# Fitting a minibinder to integration host factor subunit alpha

How does a small helical protein cover a greasy surface while satisfying the charges and backbone groups around it? That is the problem posed by bacterial integration host factor subunit alpha, whose helices and strands offer both nonpolar patches and polar edges. All structures and outcomes here come from computation, with no assay behind them.

Target: MTCTKSILIEKISDTFDQHPSQSKEVVETLIEIMKSTLASGEDIMISGFGKFQVIEKTPRKGRNPATGDAMILKKRRVVTFKCAGKLKNKMNQQETRDYEPV

Starting binder, 80 residues: DDDDFDDEDARRFRRLLRRLSRKMGPEYQEILRRVEKRAKRSSSIRSILAEALFIIIAIALAQSGNSAADFINMLLELLS

Folding the sequences together gives this model.
């Protein structure tokens, strides 16, 4: 169900019939490009799917009050994905139901 | 151009895309062609290459019965 980096590498290797080290290169290259693009302030548009964008969060609870916890770590930038195109994607793919119609 | 992404990075990524598309067939060749056409007309080569890699991987995962939404969620976790 949940797709992790390791699971993704295995699935890519199976799909492309290639060694996992080649699939790891593909996955890591994609992540590297996406990080560097978003770090430069540019959105990543995926035609037909949406866009990845960076939103900087102000640290309203950035410091735990009394302890000074490091909750405000260096990761105050949040990457979001905004689904574009069809409104139906918001309906949780109910259109793609695999069901027993008549 | 004005950032760290340069022509050598673009060549490396195009080689990765070409290798993947050769293993998948003509549908992915069309995706690569569109990406290269847009890359020639745009200064946002990194974003276009990321789009191409994303689409190829998402289609491959769909052919394996996996959801693109799961892929997107995994990327969000890794990018954050």
């Amino acid at each position: 169900m949940t797709c992790t980096k390791s699971i993704l590498i295995e699935k890519i290797s199976d799909t492309f019939d290639q060694h996992p080290s080649q699939s790891k290169e593909v996955v890591e290259t994609l992540i590297e490009i996406m990080k560097s693009t978003l770090a430069s302030g540019e959105d990543i548009m995926i035609s037909g799917f949406g866009k990845f964008q960076v939103i900087e969060k102000t640290p309203r609870k950035g410091r735990n009050p009394a302890t000074g916890d490091a909750m405000i770590l260096k990761k105050r930038r949040v990457v979001t994905f905004k689904c574009a195109g069809k409104l139906k994607n918001k309906m949780n793919q109910q259109e793609t139901r695999d069901y027993e119609p008549v | 151009d004005d950032d760290d992404f340069d022509d050598e990075d673009a060549r490396r990524f195009r080689r990765l895309l070409r290798r993947l598309s050769r293993k998948m067939g003509p549908e992915y060749q069309e995706i690569l062609r569109r990406v290269e056409k847009r890359a020639k007309r745009s200064s946002s080569i990194r974003s276009i290459l990321a789009e191409a890699l994303f689409i190829i991987i998402a289609i491959a995962l769909a052919q394996s019965g996996n959801s693109a939404a799961d892929f997107i969620n995994m990327l969000l976790e890794l990018l954050s």

Each round mutates the best design so far. Mutations always refer to the binder.

## Round 1: L20F and F71L

L20 rests on the target's F16 and V26, and F71 on its L8 and L30. Can leucine and phenylalanine trade places?

Result: The swap is predicted to be neutral and is not kept. F20 meets target F16 and Q18, while L71 retains target L8. Both remain hydrophobic, which may explain the tolerance.

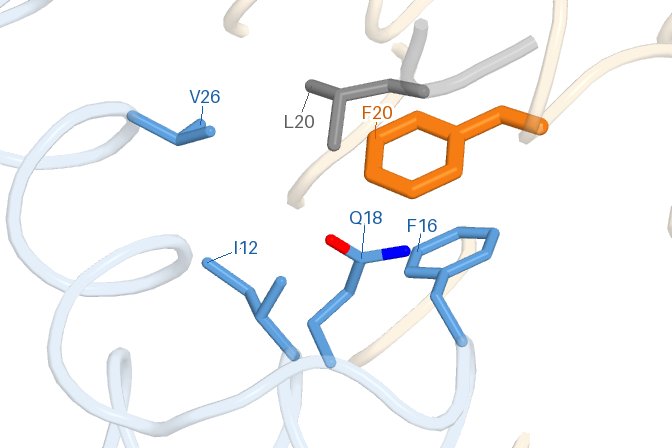
L20F beside target I12, F16, Q18 and V26, with the old side chain gray, the new one orange and target residues blue. The close-ups each come from a single predicted structure, whose polar contacts are dashed; the text goes by what most predictions agree on, which may be fewer bonds.

## Round 2: L61M and S80D

L61 lies against the target's L8 and K11, while S80 grazes its V79. What do methionine and an acidic tail change?

Result: Predicted binding hardly moves, so the starting design stays. M61 keeps leucine's partners, and D80 finds no lasting contact.

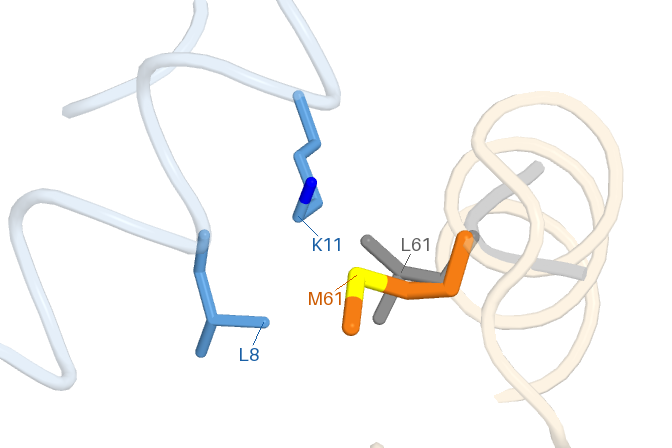
L61M with target L8 and K11.

## Round 3: D2P and S80N

D2 has no stable target contact, and S80 only brushes target V79. Do the chain ends matter?

Result: The pair is predicted to strengthen binding and becomes the best design so far. P2 makes no steady contact, but N80 packs against target V79 and hydrogen-bonds to its backbone. The longer amide is the likelier contributor.

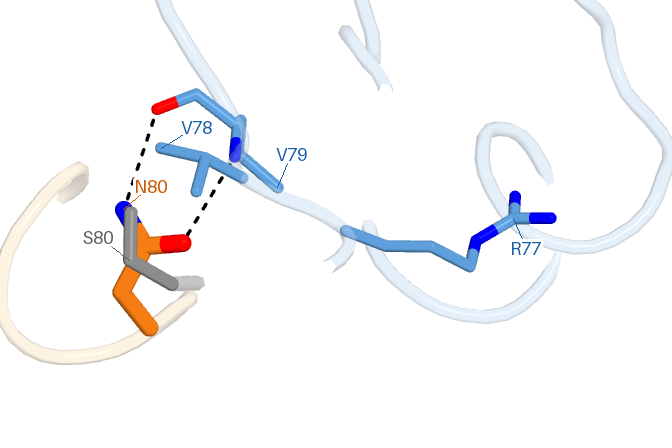
S80N with target R77, V78 and V79.

## Round 4: I55Q and L75I

I55 touches the target's I46, and L75 its L30 and M34. How do an amide and a differently branched side chain fare?

Result: Both are predicted to be tolerated, without a gain, and neither is kept. Q55 still meets target I46 and adds a hydrogen bond to the target's S47 backbone. I75 stays in hydrophobic company, among target I31, M34 and F52.

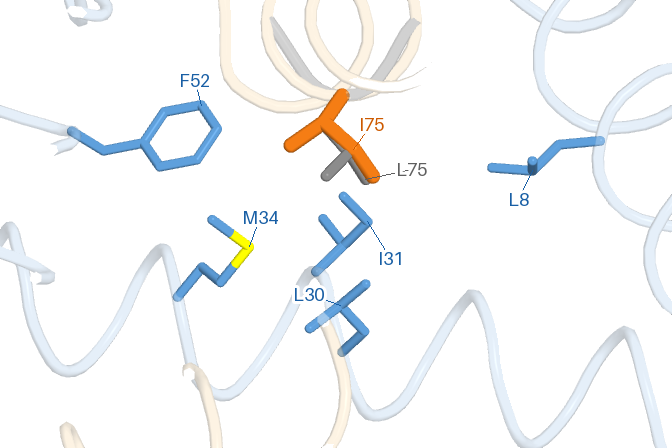
L75I with target L8, L30, I31, M34 and F52.

## Round 5: R12Y and I55P

R12 forms a salt bridge with target E32, and I55 sits on target I46 from within helix 3. What happens with tyrosine and proline?

Result: By the model, this variant is far less likely to bind, and it is dropped. It has no reliable placement on the target. Proline may disrupt the helix, though the lost positive charge could also matter.

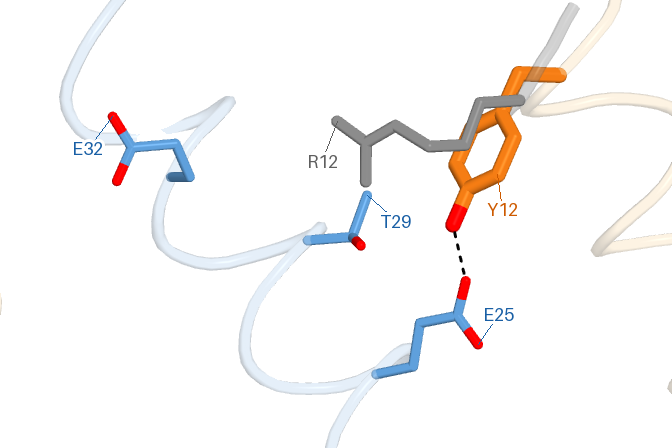
R12Y with target E25, T29 and E32.

## Round 6: I55L and L75R

I55 contacts target I46, and L75 contacts target L30 and M34. Can leucine and arginine stand in?

Result: The pair is predicted to be severely damaging and is discarded. With no trustworthy pose to inspect, suspicion falls on R75, which brings charge to a greasy patch where isoleucine was tolerated.

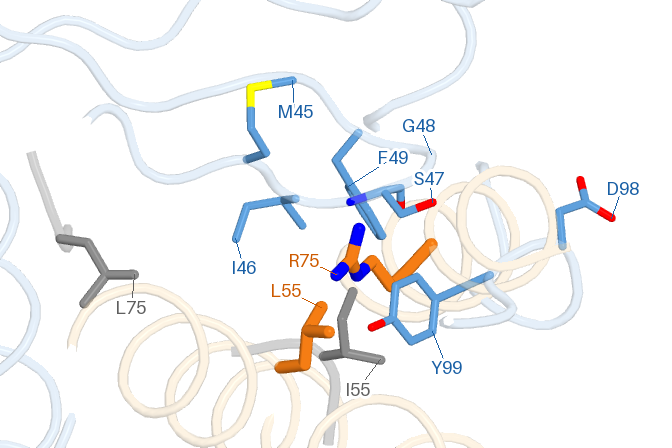
L75R and I55L, with the variant laid onto the earlier pose, and target M45, I46, S47, G48, F49, D98 and Y99.

## Round 7: L20F and L53I

L20 leans on target F16 and V26, and L53 on target L30. What follows when both change shape?

Result: This variant is predicted to bind more weakly and is not kept. Both residues retain their partners, so the contacts explain little. L20F was tolerated in round 1, hinting that β-branched I53 fits its helix poorly.

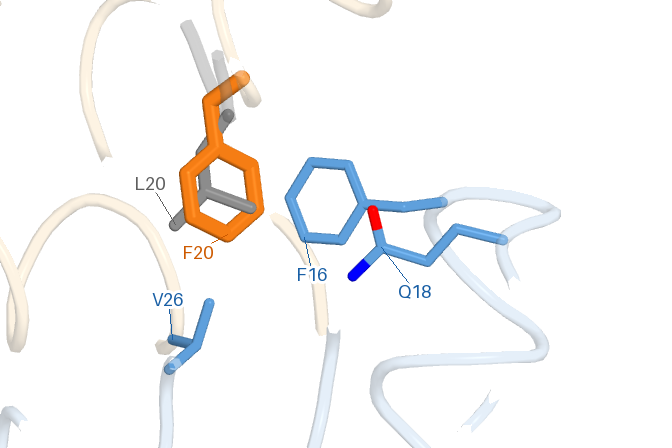
L20F with target F16, Q18 and V26.

## Round 8: N66D and N80D

N66 hydrogen-bonds to target K11, and N80 to the backbone of target V79. What if both amides become acids?

Result: The change is predicted to be deleterious and is set aside. D66 gains a salt bridge with target K11, but D80 only skims the target's strand. Aspartate's side chain cannot donate a hydrogen bond as asparagine's can, which may explain the loss.

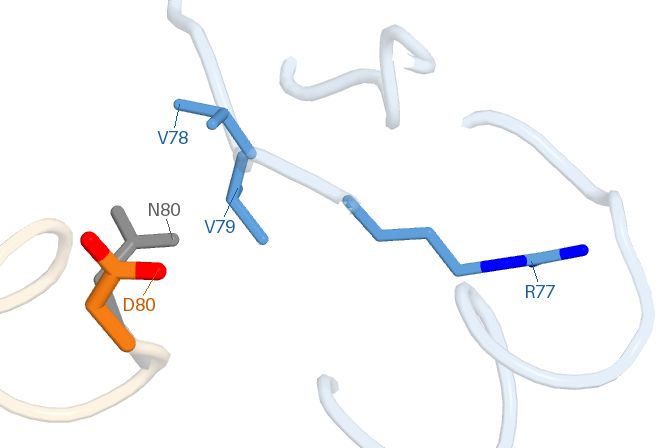
N80D with target R77, V78 and V79.

## Round 9: L16N and E51I

L16 covers target E25, V26 and T29. E51 lies on target M45 and I46 and hydrogen-bonds to the target's S47 backbone. Can polar and nonpolar roles be reversed?

Result: The mutations are predicted to weaken binding sharply and are dropped. N16 retains only target V26, while I51 keeps the packing but loses the hydrogen bond. Either loss could be responsible.

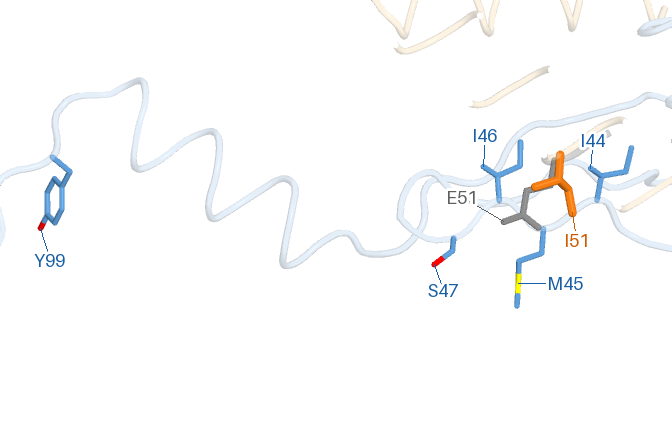
E51I with target I44, M45, I46, S47 and Y99.

## Round 10: L20A and I31M

L20 spans target F16 and V26, while I31, in helix 2, has no steady target contact. What comes of shortening one and lengthening the other?

Result: Much weaker binding is predicted, and the pair is discarded. A20 loses target V26, and M31 reaches target F49. Alanine may leave a gap, though methionine could also be shifting the fit.

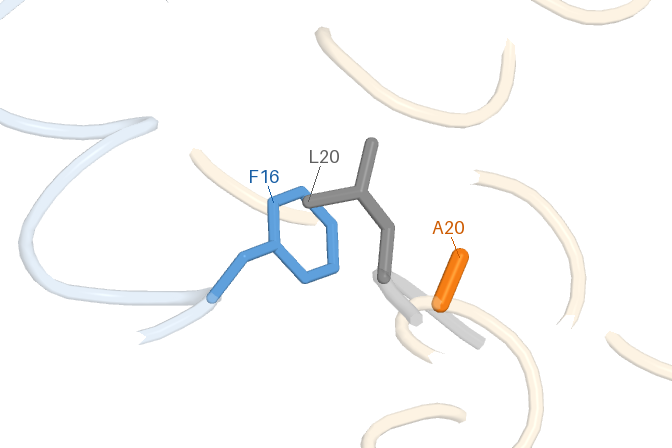
L20A with target F16, the old binder laid onto the new pose.

## Round 11: K23Y and R38W

K23 lies along target F16 and hydrogen-bonds to the target's D17 backbone. R38 has no steady partner on the target. How do aromatics compare?

Result: The model finds this variant less likely to bind, so it is not kept. Y23 retains target F16 but loses the hydrogen bond, a possible cause. W38 makes no lasting contact.

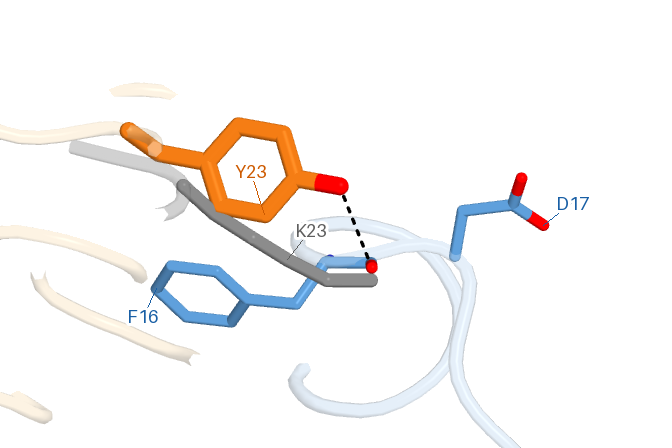
K23Y with target F16 and D17, the old binder laid onto the new pose.

## Round 12: S44N and F54V

S44 hydrogen-bonds to target E42, and F54 nestles among target I46, F49 and F52. What do asparagine and valine do here?

Result: The predicted effect is neutral, and neither is kept. N44 only grazes target E42, and V54 meets target L30 and I46. Binder A58 now touches target F49, perhaps compensating for the missing ring.

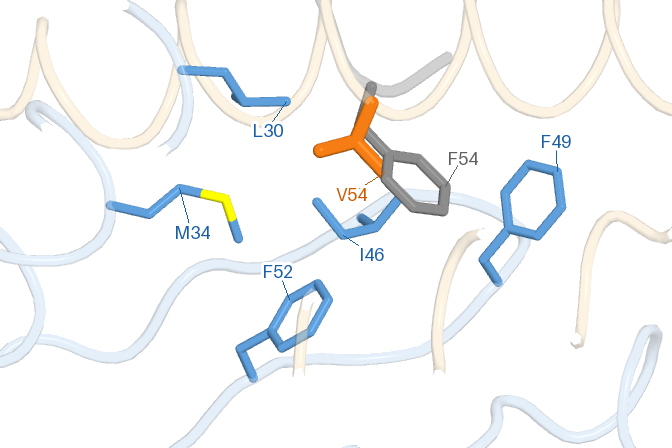
F54V with target L30, M34, I46, F49 and F52.

## Round 13: P2A and V35L

Neither P2 nor V35, in helix 2, holds a steady target contact. Does changing them register?

Result: Both are predicted to be tolerated, and the best design so far stands. Neither new residue engages the target. Proline seems dispensable, which supports crediting N80 in round 3.

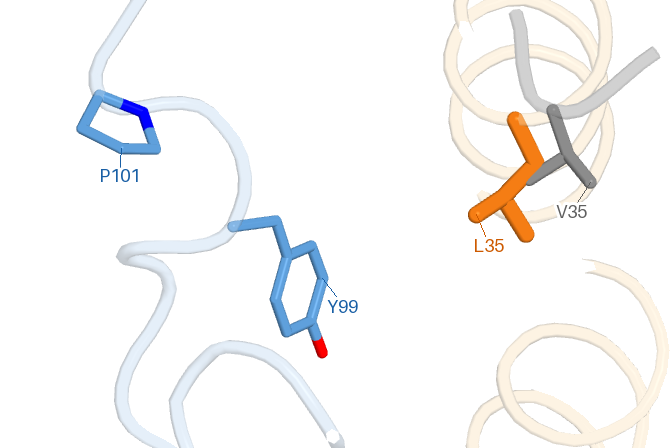
V35L with target Y99 and P101.

## Round 14: F71E and L78Y

In helix 4, F71 touches target L8, and L78 touches target T4, K5 and I31. How do glutamate and tyrosine fit?

Result: They are predicted to be highly deleterious and are dropped. The model cannot place the binder with confidence. Charge beside target L8 is a plausible cause, as is tyrosine's bulk.

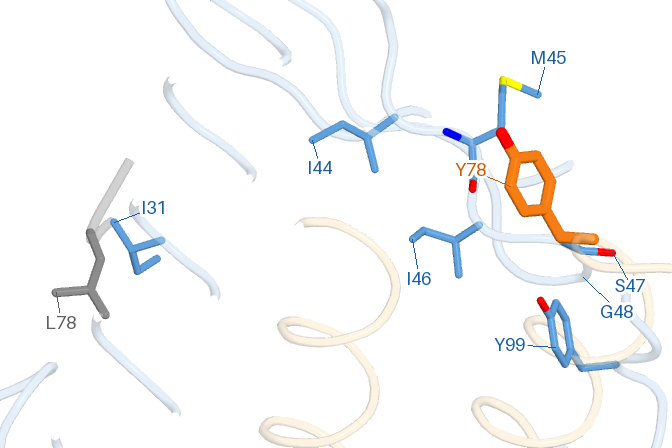
L78Y, with the variant laid onto the earlier pose, and target I31, I44, M45, I46, S47, G48 and Y99.

## Round 15: R46D and F71W

R46 lightly contacts target I33, S36, T37 and S40, and F71 rests on target L8. What about a reversed charge and a larger ring?

Result: Binding is predicted to weaken drastically, with no dependable pose, and the pair is discarded. D46 might repel nearby target E42, or W71 might be too large.

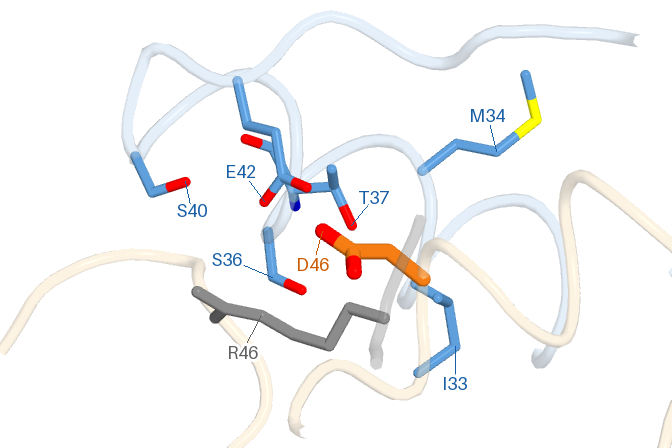
R46D, with the variant laid onto the earlier pose, and target I33, M34, S36, T37, S40 and E42.

## Round 16: L53G and S64Q

Both sit in helix 3, where L53 contacts target L30 and S64 just reaches target T15. What happens when one shrinks and the other grows?

Result: This variant is predicted to bind much more tightly and is kept. Q64 packs against target T15 and hydrogen-bonds to it. G53 has no steady contact, but binder F13 now reaches target L30. Glutamine's reach and the room left by glycine may both help; neither was tested alone.

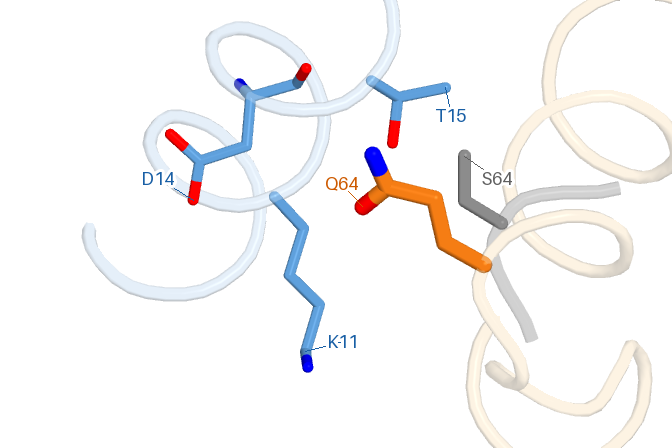
S64Q with target K11, D14 and T15.

## What this target wants

The best design overall comes from round 16. It carries D2P, L53G, S64Q and S80N, and is predicted to bind far more tightly than the start, with a confidently modelled interface.

Final binder: DPDDFDDEDARRFRRLLRRLSRKMGPEYQEILRRVEKRAKRSSSIRSILAEAGFIIIAIALAQQGNSAADFINMLLELLN

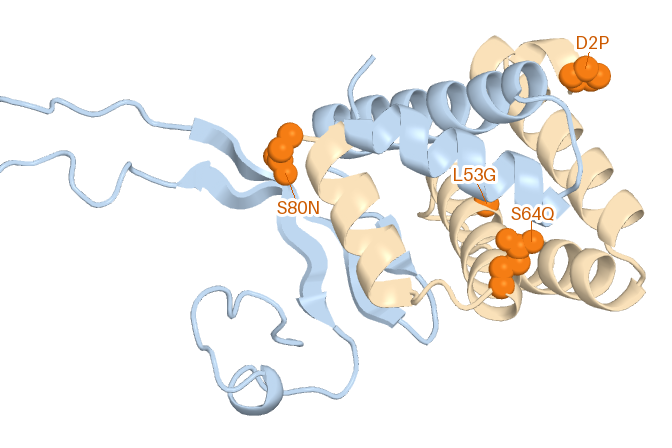
The final complex, with the target pale blue, the binder pale orange and side chains that differ from the start as orange spheres.

The predictions favor a hydrophobic center. Binder F13, L16 and L20 cover the target helix bearing V26 and L30, with L20 also reaching target F16. Binder F54 meets target I46, F49 and F52, though valine is tolerated there. In helix 4, F71 covers target L8, while L75, L76, L78 and L79 fill the patch around target I31, M34 and F52.

At the rim, they favor polar side chains that reach a partner: binder K23 and E51 to the target's backbone at D17 and S47, Q64 to target T15, and N80 to the backbone of target V79. Glycine at binder position 53 is favored, at least alongside Q64.

Because the mutations came in pairs, the cautions are tentative. In the binder, the predictions argue against charge at 71 or 75, tryptophan at 71, proline at 55, alanine at 20, aspartate at 46, and trading away the hydrogen bonds at 23, 51 and 80.